Student: The target is a DUF4224 domain-containing protein from Xanthomonadales, and the binder is a nanobody. Each chain is numbered sequentially from its first residue. Every structure and binding result discussed here is computed; none has been measured.

Target sequence: MSIALTREEIADLTRCKLKAGQCAFLRKNGIRHYVDAHGWPVVTRAAVEGDHDQAQAPMRWKSNKAA

Starting nanobody sequence: QVQLQESGGGLVQAGGSLRLSCAASGSDVIIIYMGWYRQAPGKEREFVAGILLKTSTSYADSVKGRFTISRDNAKNTVYLQMNSLKPEDTAVYYCAVRVLFLDPSISPRDRMKNYWGQGTQVTVSS

Backbone model:
């Protein structure tokens, strides 16, 4: 039960295999992340799952219903 | 803009099976999450199953072991295989998709967006 995305998930999200490209993608798209001691990004599941102001449970969405 | 096409609902007898499909279409998007919710008459919409990116699946306790979610990434389509159906599974099932827009004209804060399908009726008779 991981709070953070796996390396594979980050590679899928950013479409980059290397840390520089991954970090550039995350910065460009405004995705909250941290950088570990070796320069690899760390991305929480909360950063990609949606609005977390009042979030208490993963996978519960408050719908953003577009007309 | 993202559009969702749901299919596969219908009427089935208890113990039967159905497979729901939801195809997401849109240009310059990454699909972060695809999943299914359901709403029975007089009840709130509830989570059924979801898949984050390509690998992290999750299920409501009431469907574990009976329902299987999967994703075809070449088609941006999520499937819900529903086996051993019970009358209490009767509901409108909604596809839910969270995307990241890659369009540089959109502010980074606004690039992640959620979409709901129109809903498909599943009715399980005894």
């Amino acid at each position: 039960m991981s709070i953070a995305l796996t390396r594979e998930e980050i590679a899928d999200l950013t479409r980059c295999k290397l840390k520089a490209g991954q970090c550039a993608f995350l910065r460009k798209n405004g995705i909250r992340h941290y950088v570990d001691a070796h320069g690899w990004p760390v991305v929480t599941r909360a950063a990609v799952e949606g609005d977390h102001d009042q979030a208490q449970a993963p996978m519960r969405w408050k719908s953003n219903k577009a007309a | 803009q993202v559009q969702l096409q749901e299919s596969g609902g219908g009427l089935v007898q208890a113990g039967g099976s159905l497979r729901l499909s939801c195809a997401a279409s849109g240009s310059d998007v990454i699909i972060i999450y695809m999943g299914w919710y359901r709403q029975a008459p007089g009840k709130e919409r509830e989570f059924v199953a979801g898949i984050l990116l390509k690998t992290s699946t999750s299920y409501a306790d009431s469907v574990k072991g009976r329902f299987t979610i999967s994703r075809d990434n070449a088609k941006n389509t999520v499937y819900l295989q529903m086996n051993s159906l019970k009358p209490e599974d009767t509901a409108v099932y909604y596809c839910a998709v969270r995307v990241l827009f890659l369009d540089p004209s959109i502010s980074p804060r606004d690039r992640m967006k959620n979409y709901w399908g129109q809903g498909t009726q599943v009715t399980v008779s005894s």

The first step changes two binder residues, S58T in CDR2 and R111Y in CDR3. S58 has no steady contact, while R111's side chain hydrogen-bonds to the target's N29 and to the backbone of its K28. Is the S58T and R111Y variant a weaker or stronger partner for the target?

Tutor: Much weaker, the model predicts, so the starting design stays the best so far. Neither new residue is placed with confidence, so there are no new contacts to read. Tyrosine lacks arginine's positive charge and reach, which may matter, but two changes came together and neither can be blamed alone.

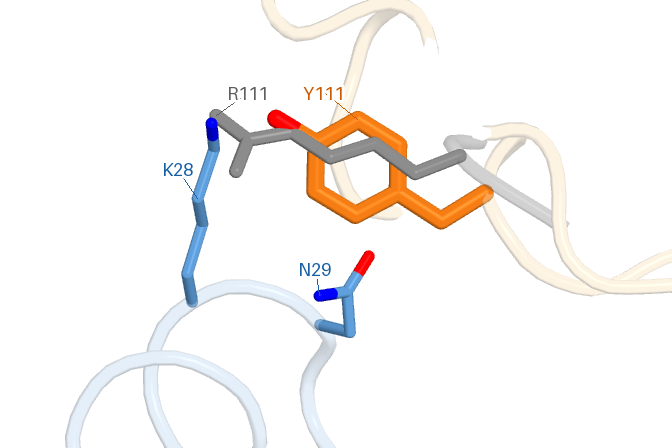
Close-up of R111Y with the target's K28 and N29; the old side chain is gray, the new one orange and the target's residues blue. In every panel, a dashed line is a polar contact in that particular model; the text follows the consensus of the predictions, so the two can differ.

Student: Back to the starting design, with one change: L53P in CDR2. L53 sits against the target's E9 and L13. What happens to binding if we go with L53P?

Tutor: It gets weaker, by prediction, and the starting design is kept. P53 isn't positioned reliably in the model. Proline is smaller than leucine, so it probably offers less greasy surface to L13.

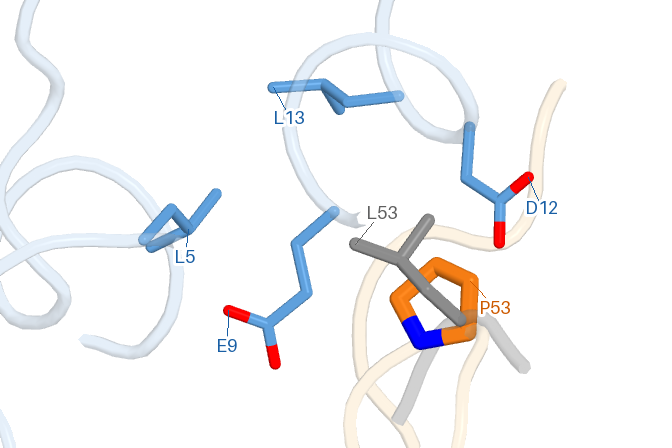
Close-up of L53P with the target's L5, E9, D12 and L13.

Student: Now P104D in CDR3, again on the starting design. P104 has no steady contact with the target. If we make P104D, do we lose affinity?

Tutor: No, the prediction is that we gain it, and P104D becomes the best design so far. D104 forms a salt bridge with the target's K28, and the binder's pose shifts. The likely reason is simple: a negative charge now meets a positive one where nothing was touching before.

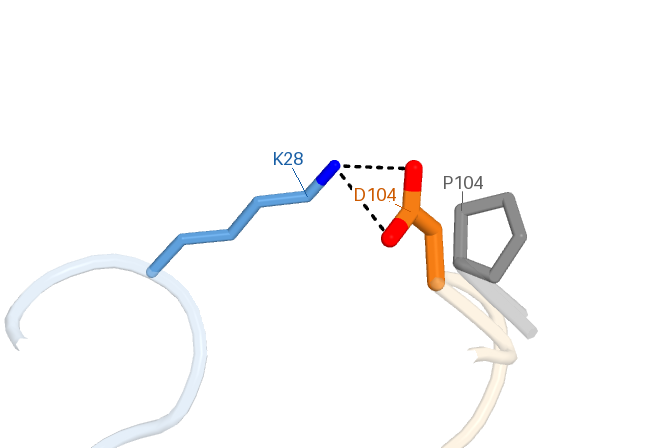
Close-up of P104D with the target's K28.

Student: Keeping D104, the next step makes three changes: Y33R in CDR1, and L102F and N114D in CDR3. Y33 packs against the target's W61, L102 against its F25, and N114 only grazes A57 and W61. What happens to binding of the target when the binder carries all three?

Tutor: Binding probably deteriorates, according to the model, so the P104D design remains the best. R33 still lies against W61, and F102 covers R15 as well as F25. D114, though, has no steady contact, and the binder's W116 lets go of W61 as the pose shifts. The contacts are mixed, and nothing here separates the three changes.

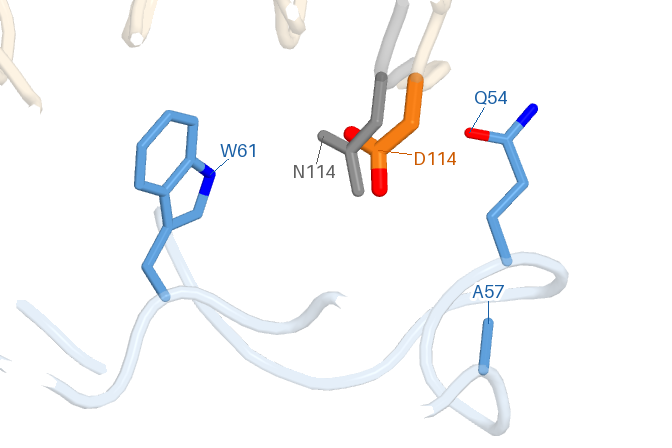
Close-up of N114D with the target's Q54, A57 and W61.

Student: On that same best design, consider S58T together with D104G. S58 has no steady contact, and D104 holds the salt bridge to the target's K28. Is this variant a weaker or stronger partner?

Tutor: Weaker, it appears from the predictions, and the best design so far is unchanged. T58 does gain contacts with the target's W61, K62 and N64, but G104 touches nothing steadily and W116 again loses W61. Glycine has no charge to offer K28, which may outweigh what T58 gains, though the two changes aren't separated.

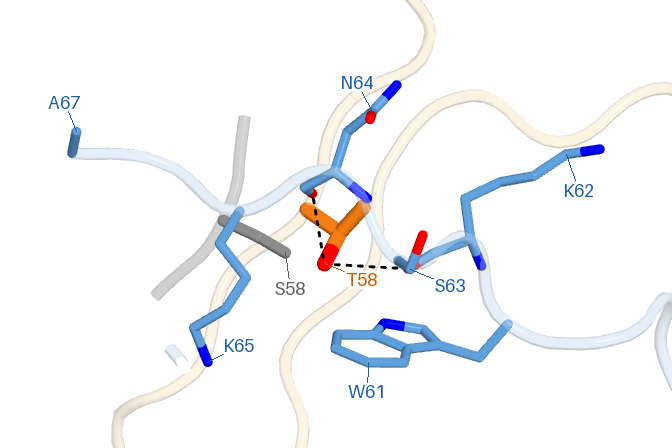
Close-up of S58T with the target's W61, K62, S63, N64, K65 and A67.

Student: Next come I32S in CDR1, T55A in CDR2 and R98Q in CDR3. I32 packs on the target's V48, and T55 grazes E9. R98's side chain hydrogen-bonds to the backbone of V48 and lies against E49 and W61. What happens to binding if we go with these?

Tutor: It falls sharply, by prediction, and the P104D design is retained. None of the three new residues is placed confidently. Serine is smaller and more polar than isoleucine, and glutamine lacks arginine's charge, so both could plausibly hurt, but the result belongs to the trio.

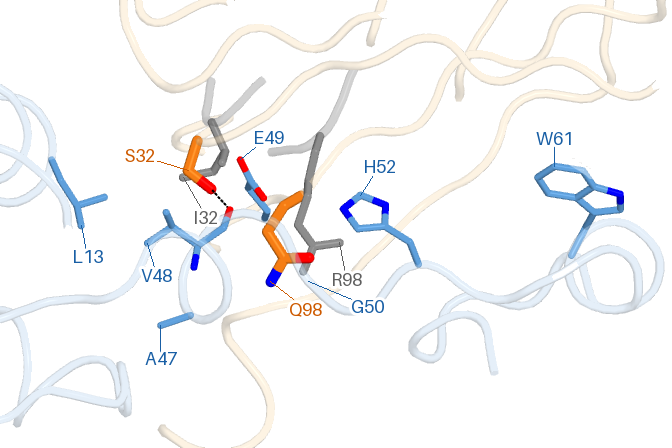
Close-up of R98Q and I32S with the target's L13, A47, V48, E49, G50, H52 and W61.

Student: Still on the P104D design: I30R and Y33R in CDR1, with S56T in CDR2. I30 packs on the target's L13, R15 and F25, Y33 on W61, and S56 hydrogen-bonds to R45. If we make these changes, do we lose affinity?

Tutor: No, the model expects us to gain it, and this triple change becomes the best design so far. R30 hydrogen-bonds to the backbone of the target's L13 and still packs on R15 and F25, despite sitting near R15's like charge. R33 stays on W61, and T56 now hydrogen-bonds to E9. The new polar contacts may help, but credit can't be divided among the three. Y33R also appeared in a weaker combination earlier, so it isn't enough by itself to guarantee a gain.

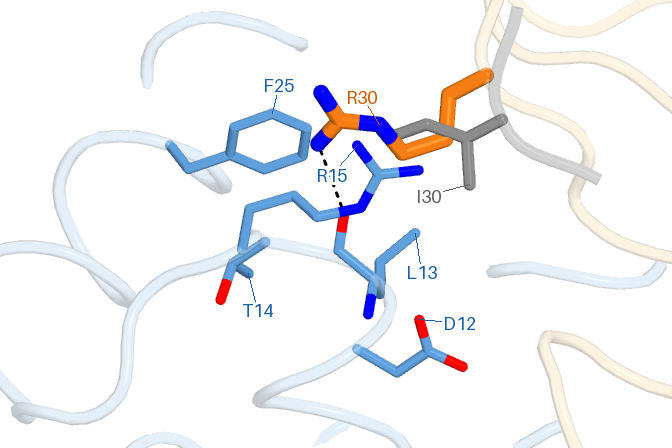
Close-up of I30R with the target's D12, L13, T14, R15 and F25.

Student: From this new best, take L53F in CDR2 with N114F in CDR3. L53 packs on the target's E9, D12 and L13, while N114 has no steady contact. What happens to binding of the target with both?

Tutor: Binding probably deteriorates a great deal, in the model's view, so the best design stays put. Yet F53 touches the same three residues, F114 grazes P58, and R33 even gains a salt bridge with E49. The contacts don't explain the drop.

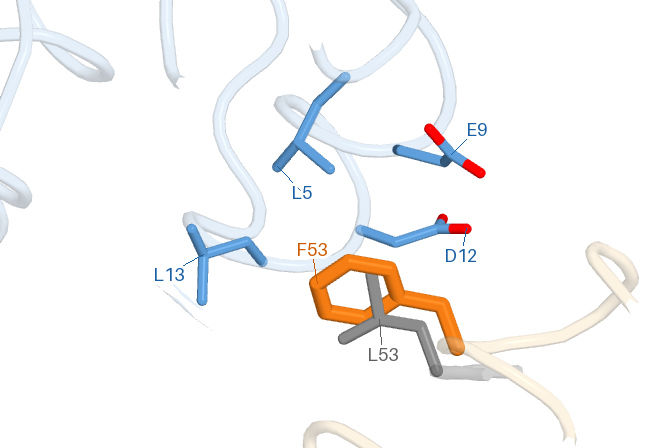
Close-up of L53F with the target's L5, E9, D12 and L13.

Student: Then R33L in CDR1, with L102Y and D104P in CDR3. R33 packs on the target's W61, L102 on F25, and D104 pairs with K28. Is this a weaker or stronger partner?

Tutor: Weaker, it's predicted, and the best design so far holds. L33 spreads over E49, M59 and W61, and Y102 keeps F25, but P104 has no steady contact and M112 loses V48. Losing the charge facing K28 is a likely contributor, as it may have been with D104G, though again other changes came along.

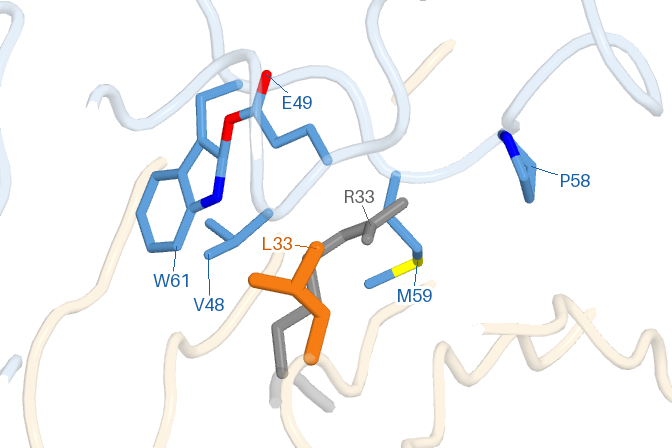
Close-up of R33L with the target's V48, E49, P58, M59 and W61.

Student: Here is a single change: L53N. L53 packs on the target's E9, D12 and L13. What happens to binding if we go with it?

Tutor: It weakens, by prediction, so L53 stays. N53 hydrogen-bonds to the target's D12 but no longer packs on L13, and K54 loses its packing on D12. Asparagine is polar, so it probably suits the greasy L13 less well than leucine does.

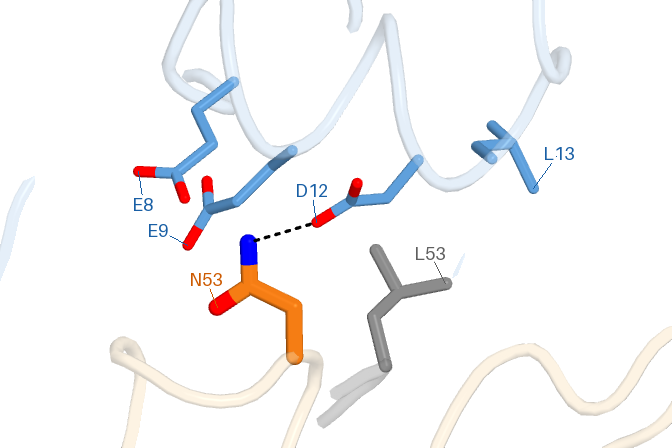
Close-up of L53N with the target's E8, E9, D12 and L13.

Student: Next, K54E and T56S in CDR2, plus N114D in CDR3. K54 packs on the target's D12 and hydrogen-bonds to it through its own backbone, T56 hydrogen-bonds to E9, and N114 has no steady contact. If we make these, do we lose affinity?

Tutor: Yes, affinity is predicted to fall, and the best design is kept. S56 preserves the hydrogen bond to E9, and D114 still has no steady contact. E54 is the suspicious one, since it puts a negative charge beside the negative D12, but no single change is isolated.

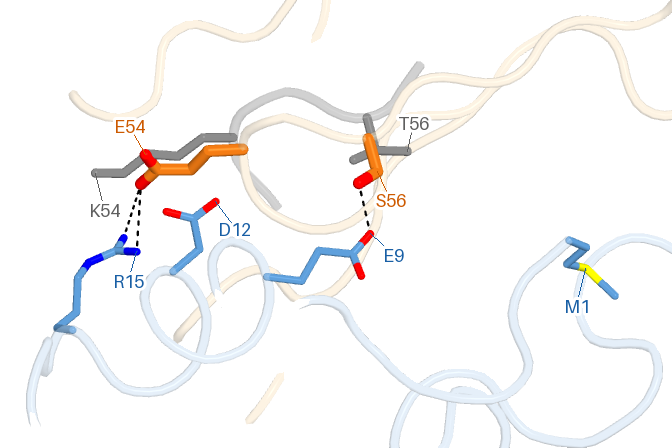
Close-up of K54E and T56S with the target's M1, E9, D12 and R15.

Student: What about R33F in CDR1 with L53Y and S58I in CDR2? R33 packs on the target's W61, L53 on E9, D12 and L13, and S58 only brushes W61. What happens to binding when the binder carries all three?

Tutor: Binding probably deteriorates, the model says, and the best design so far is unchanged. F33 moves to M59, and I58 packs on M1 and W61. Y53 reaches L5, E9, V48 and E49 but gives up D12 and L13. More contact overall doesn't mean better predicted binding, and the contacts alone don't show why.

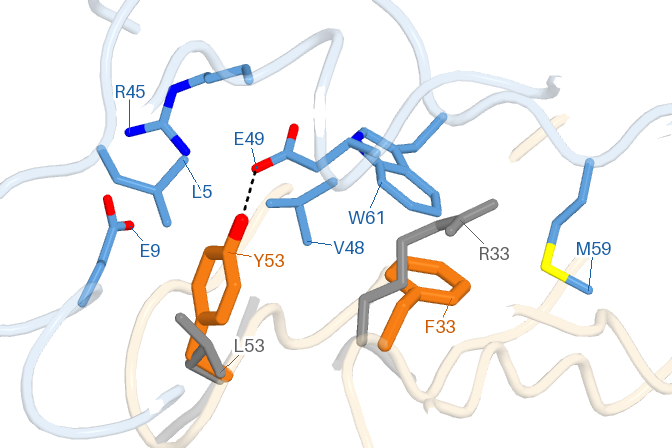
Close-up of L53Y and R33F with the target's L5, E9, R45, V48, E49, M59 and W61.

Student: Now S58T by itself, with S58 just brushing the target's W61. Is it a weaker or stronger partner?

Tutor: Apparently neither: predicted binding is about the same, and the best design is left as it was. T58 merely grazes M1. The two side chains are similar in size and polarity, so little change is unsurprising. It also makes S58T a less likely culprit in the very first step, though that was a different background.

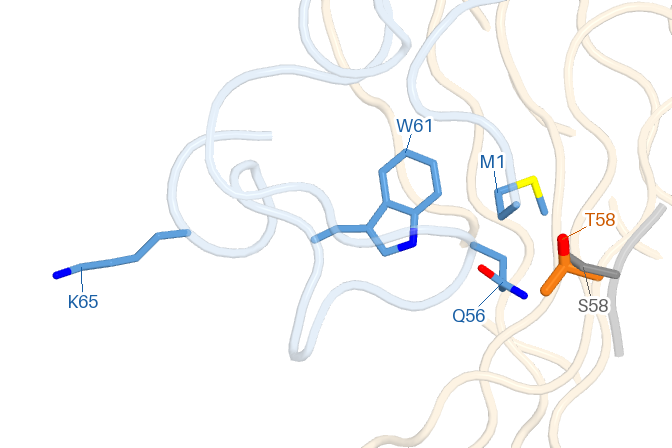
Close-up of S58T with the target's M1, Q56, W61 and K65.

Student: And M112V in CDR3? M112 packs on the target's I31 and V48. What happens to binding if we go with that alone?

Tutor: It drops heavily, by prediction, so M112 is kept. V112 has no steady contact with the target. Valine is shorter than methionine and probably can't reach, and a new salt bridge between R33 and the target's E49 doesn't rescue the design.

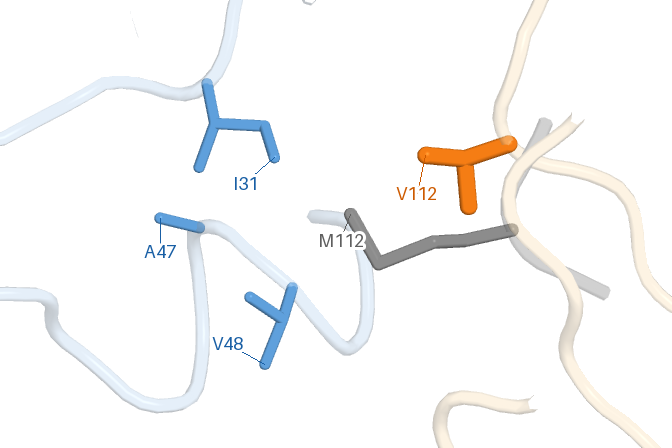
Close-up of M112V with the target's I31, A47 and V48.

Student: F101L, also in CDR3: F101 barely meets the target's N29. If we make F101L, do we lose affinity?

Tutor: No, affinity is predicted to hold roughly level, so the best design so far isn't replaced. L101 grazes N29 just as lightly. With so little contact at stake, losing the aromatic ring seems to cost little.

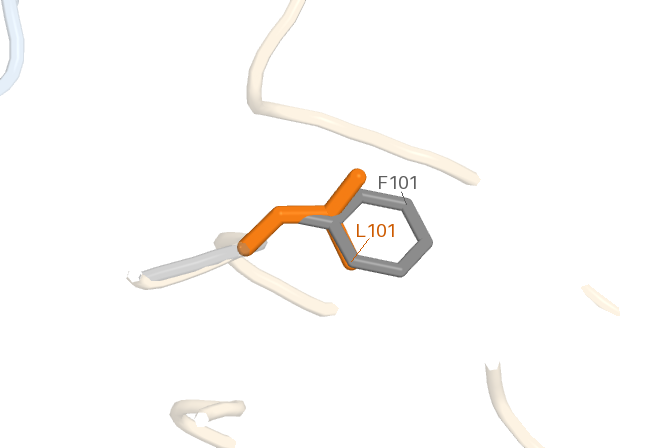
Close-up of F101L; no target residue is close enough to be drawn.

Student: Consider L52W and L53R in CDR2. L52 lightly touches the target's L5, E9, R45 and E49, and L53 packs on E9, D12 and L13. What happens to binding with both?

Tutor: Binding probably deteriorates badly, on the model's reckoning, and the best design stands. W52 packs broadly, adding V48, and R53 forms a salt bridge with D12. But R53 no longer covers E9 or L13. Losing leucine's greasy surface there may matter, though the tryptophan could be just as responsible.

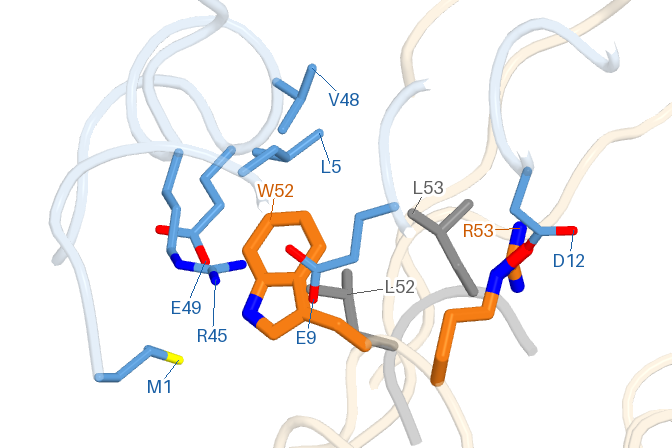
Close-up of L52W and L53R with the target's M1, L5, E9, D12, R45, V48 and E49.

Student: Then P108Y in CDR3, where P108 grazes the target's K28, N29 and G30. Is the variant a weaker or stronger partner?

Tutor: Weaker, according to the prediction, so P108 remains. Y108 actually packs more firmly on N29 and G30, while the pose shifts. The listed contacts don't account for the loss.

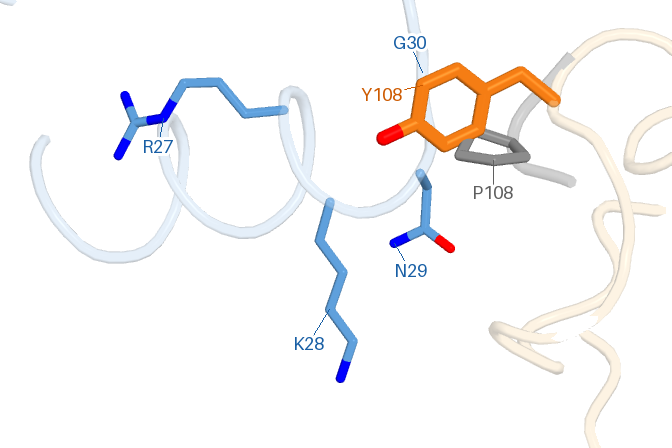
Close-up of P108Y with the target's R27, K28, N29 and G30.

Student: I32P in CDR1 comes next. I32 packs on the target's V48. What happens to binding if we go with I32P?

Tutor: It gets weaker, the model predicts, and I32 is retained. P32 still packs on V48, and L52 and L53 even pick up contacts, so the reason isn't visible in the contacts.

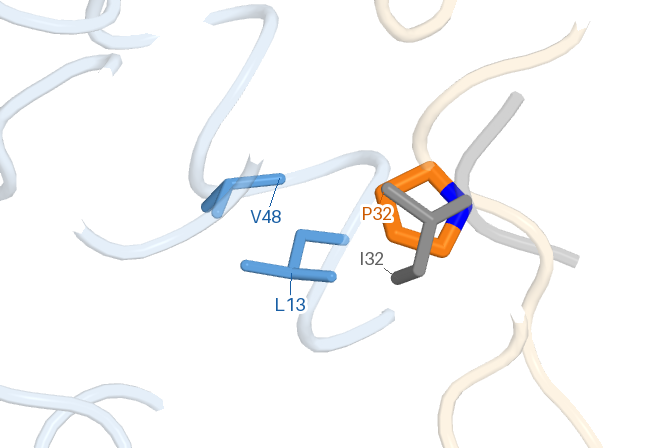
Close-up of I32P with the target's L13 and V48.

Student: Now T55K in CDR2 together with M112Q in CDR3. T55 has no steady contact, and M112 packs on the target's I31 and V48. If we make both, do we lose affinity?

Tutor: No, the prediction is a gain, and this pair becomes the best design so far. K55 forms a salt bridge with the target's E8, and Q112's side chain hydrogen-bonds to the backbone of A47. Opposite charges probably favor K55, and glutamine is close to methionine in length, unlike valine. The two changes weren't separated, so their shares are unknown.

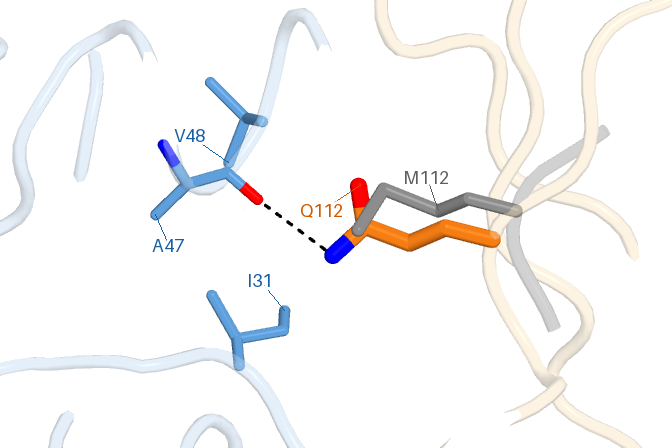
Close-up of M112Q with the target's I31, A47 and V48.

Student: Which design ends up best overall, and how does it differ from the start?

Tutor: The one just reached. It carries I30R, Y33R, T55K, S56T, P104D and M112Q, and is predicted to bind far better than the starting design, with moderate confidence in the modelled interface.

Final nanobody sequence: QVQLQESGGGLVQAGGSLRLSCAASGSDVRIIRMGWYRQAPGKEREFVAGILLKKTTSYADSVKGRFTISRDNAKNTVYLQMNSLKPEDTAVYYCAVRVLFLDDSISPRDRQKNYWGQGTQVTVSS

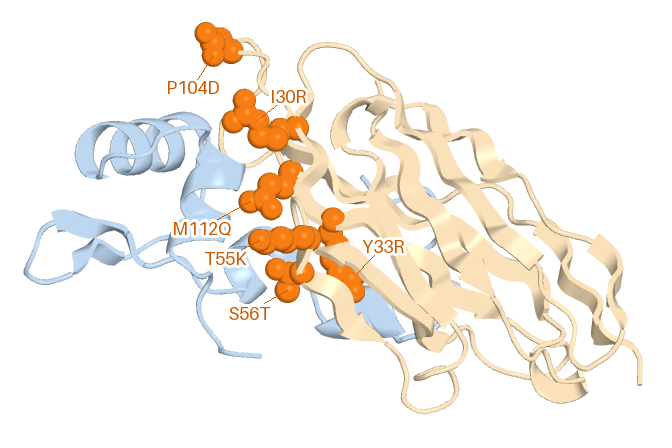
The whole final complex, with the target pale blue, the binder pale orange and the side chains that differ from the start as orange spheres.

Student: So what does this target want from a binder?

Tutor: The predictions favor matching its charges. An acid at 104 suits the target's K28: adding it alone helped, and both sets that removed it fell. Lysines at 54 and 55 suit the acidic stretch of E8, E9 and D12, though the evidence there comes from combined changes.

Position 53 wants leucine. Proline and asparagine each lost on their own, and phenylalanine, tyrosine and arginine lost in company. Position 32 favors isoleucine against V48, since proline alone did worse. Position 112 needs a long side chain: valine alone was costly, while glutamine was accepted alongside T55K.

Keep R98 and R111, which hydrogen-bond to the target's backbone; the sets replacing them fell far, though neither was tested alone. Arginine at 30 and threonine at 56 came in with a winning set, so their own worth is unproven, and position 33 is unsettled. P108 is better left alone, while 58 and 101 tolerate the small changes tested singly.

Above all, avoid adding bulk just to collect contacts. Several variants here touched more of the target and were still predicted to bind less well.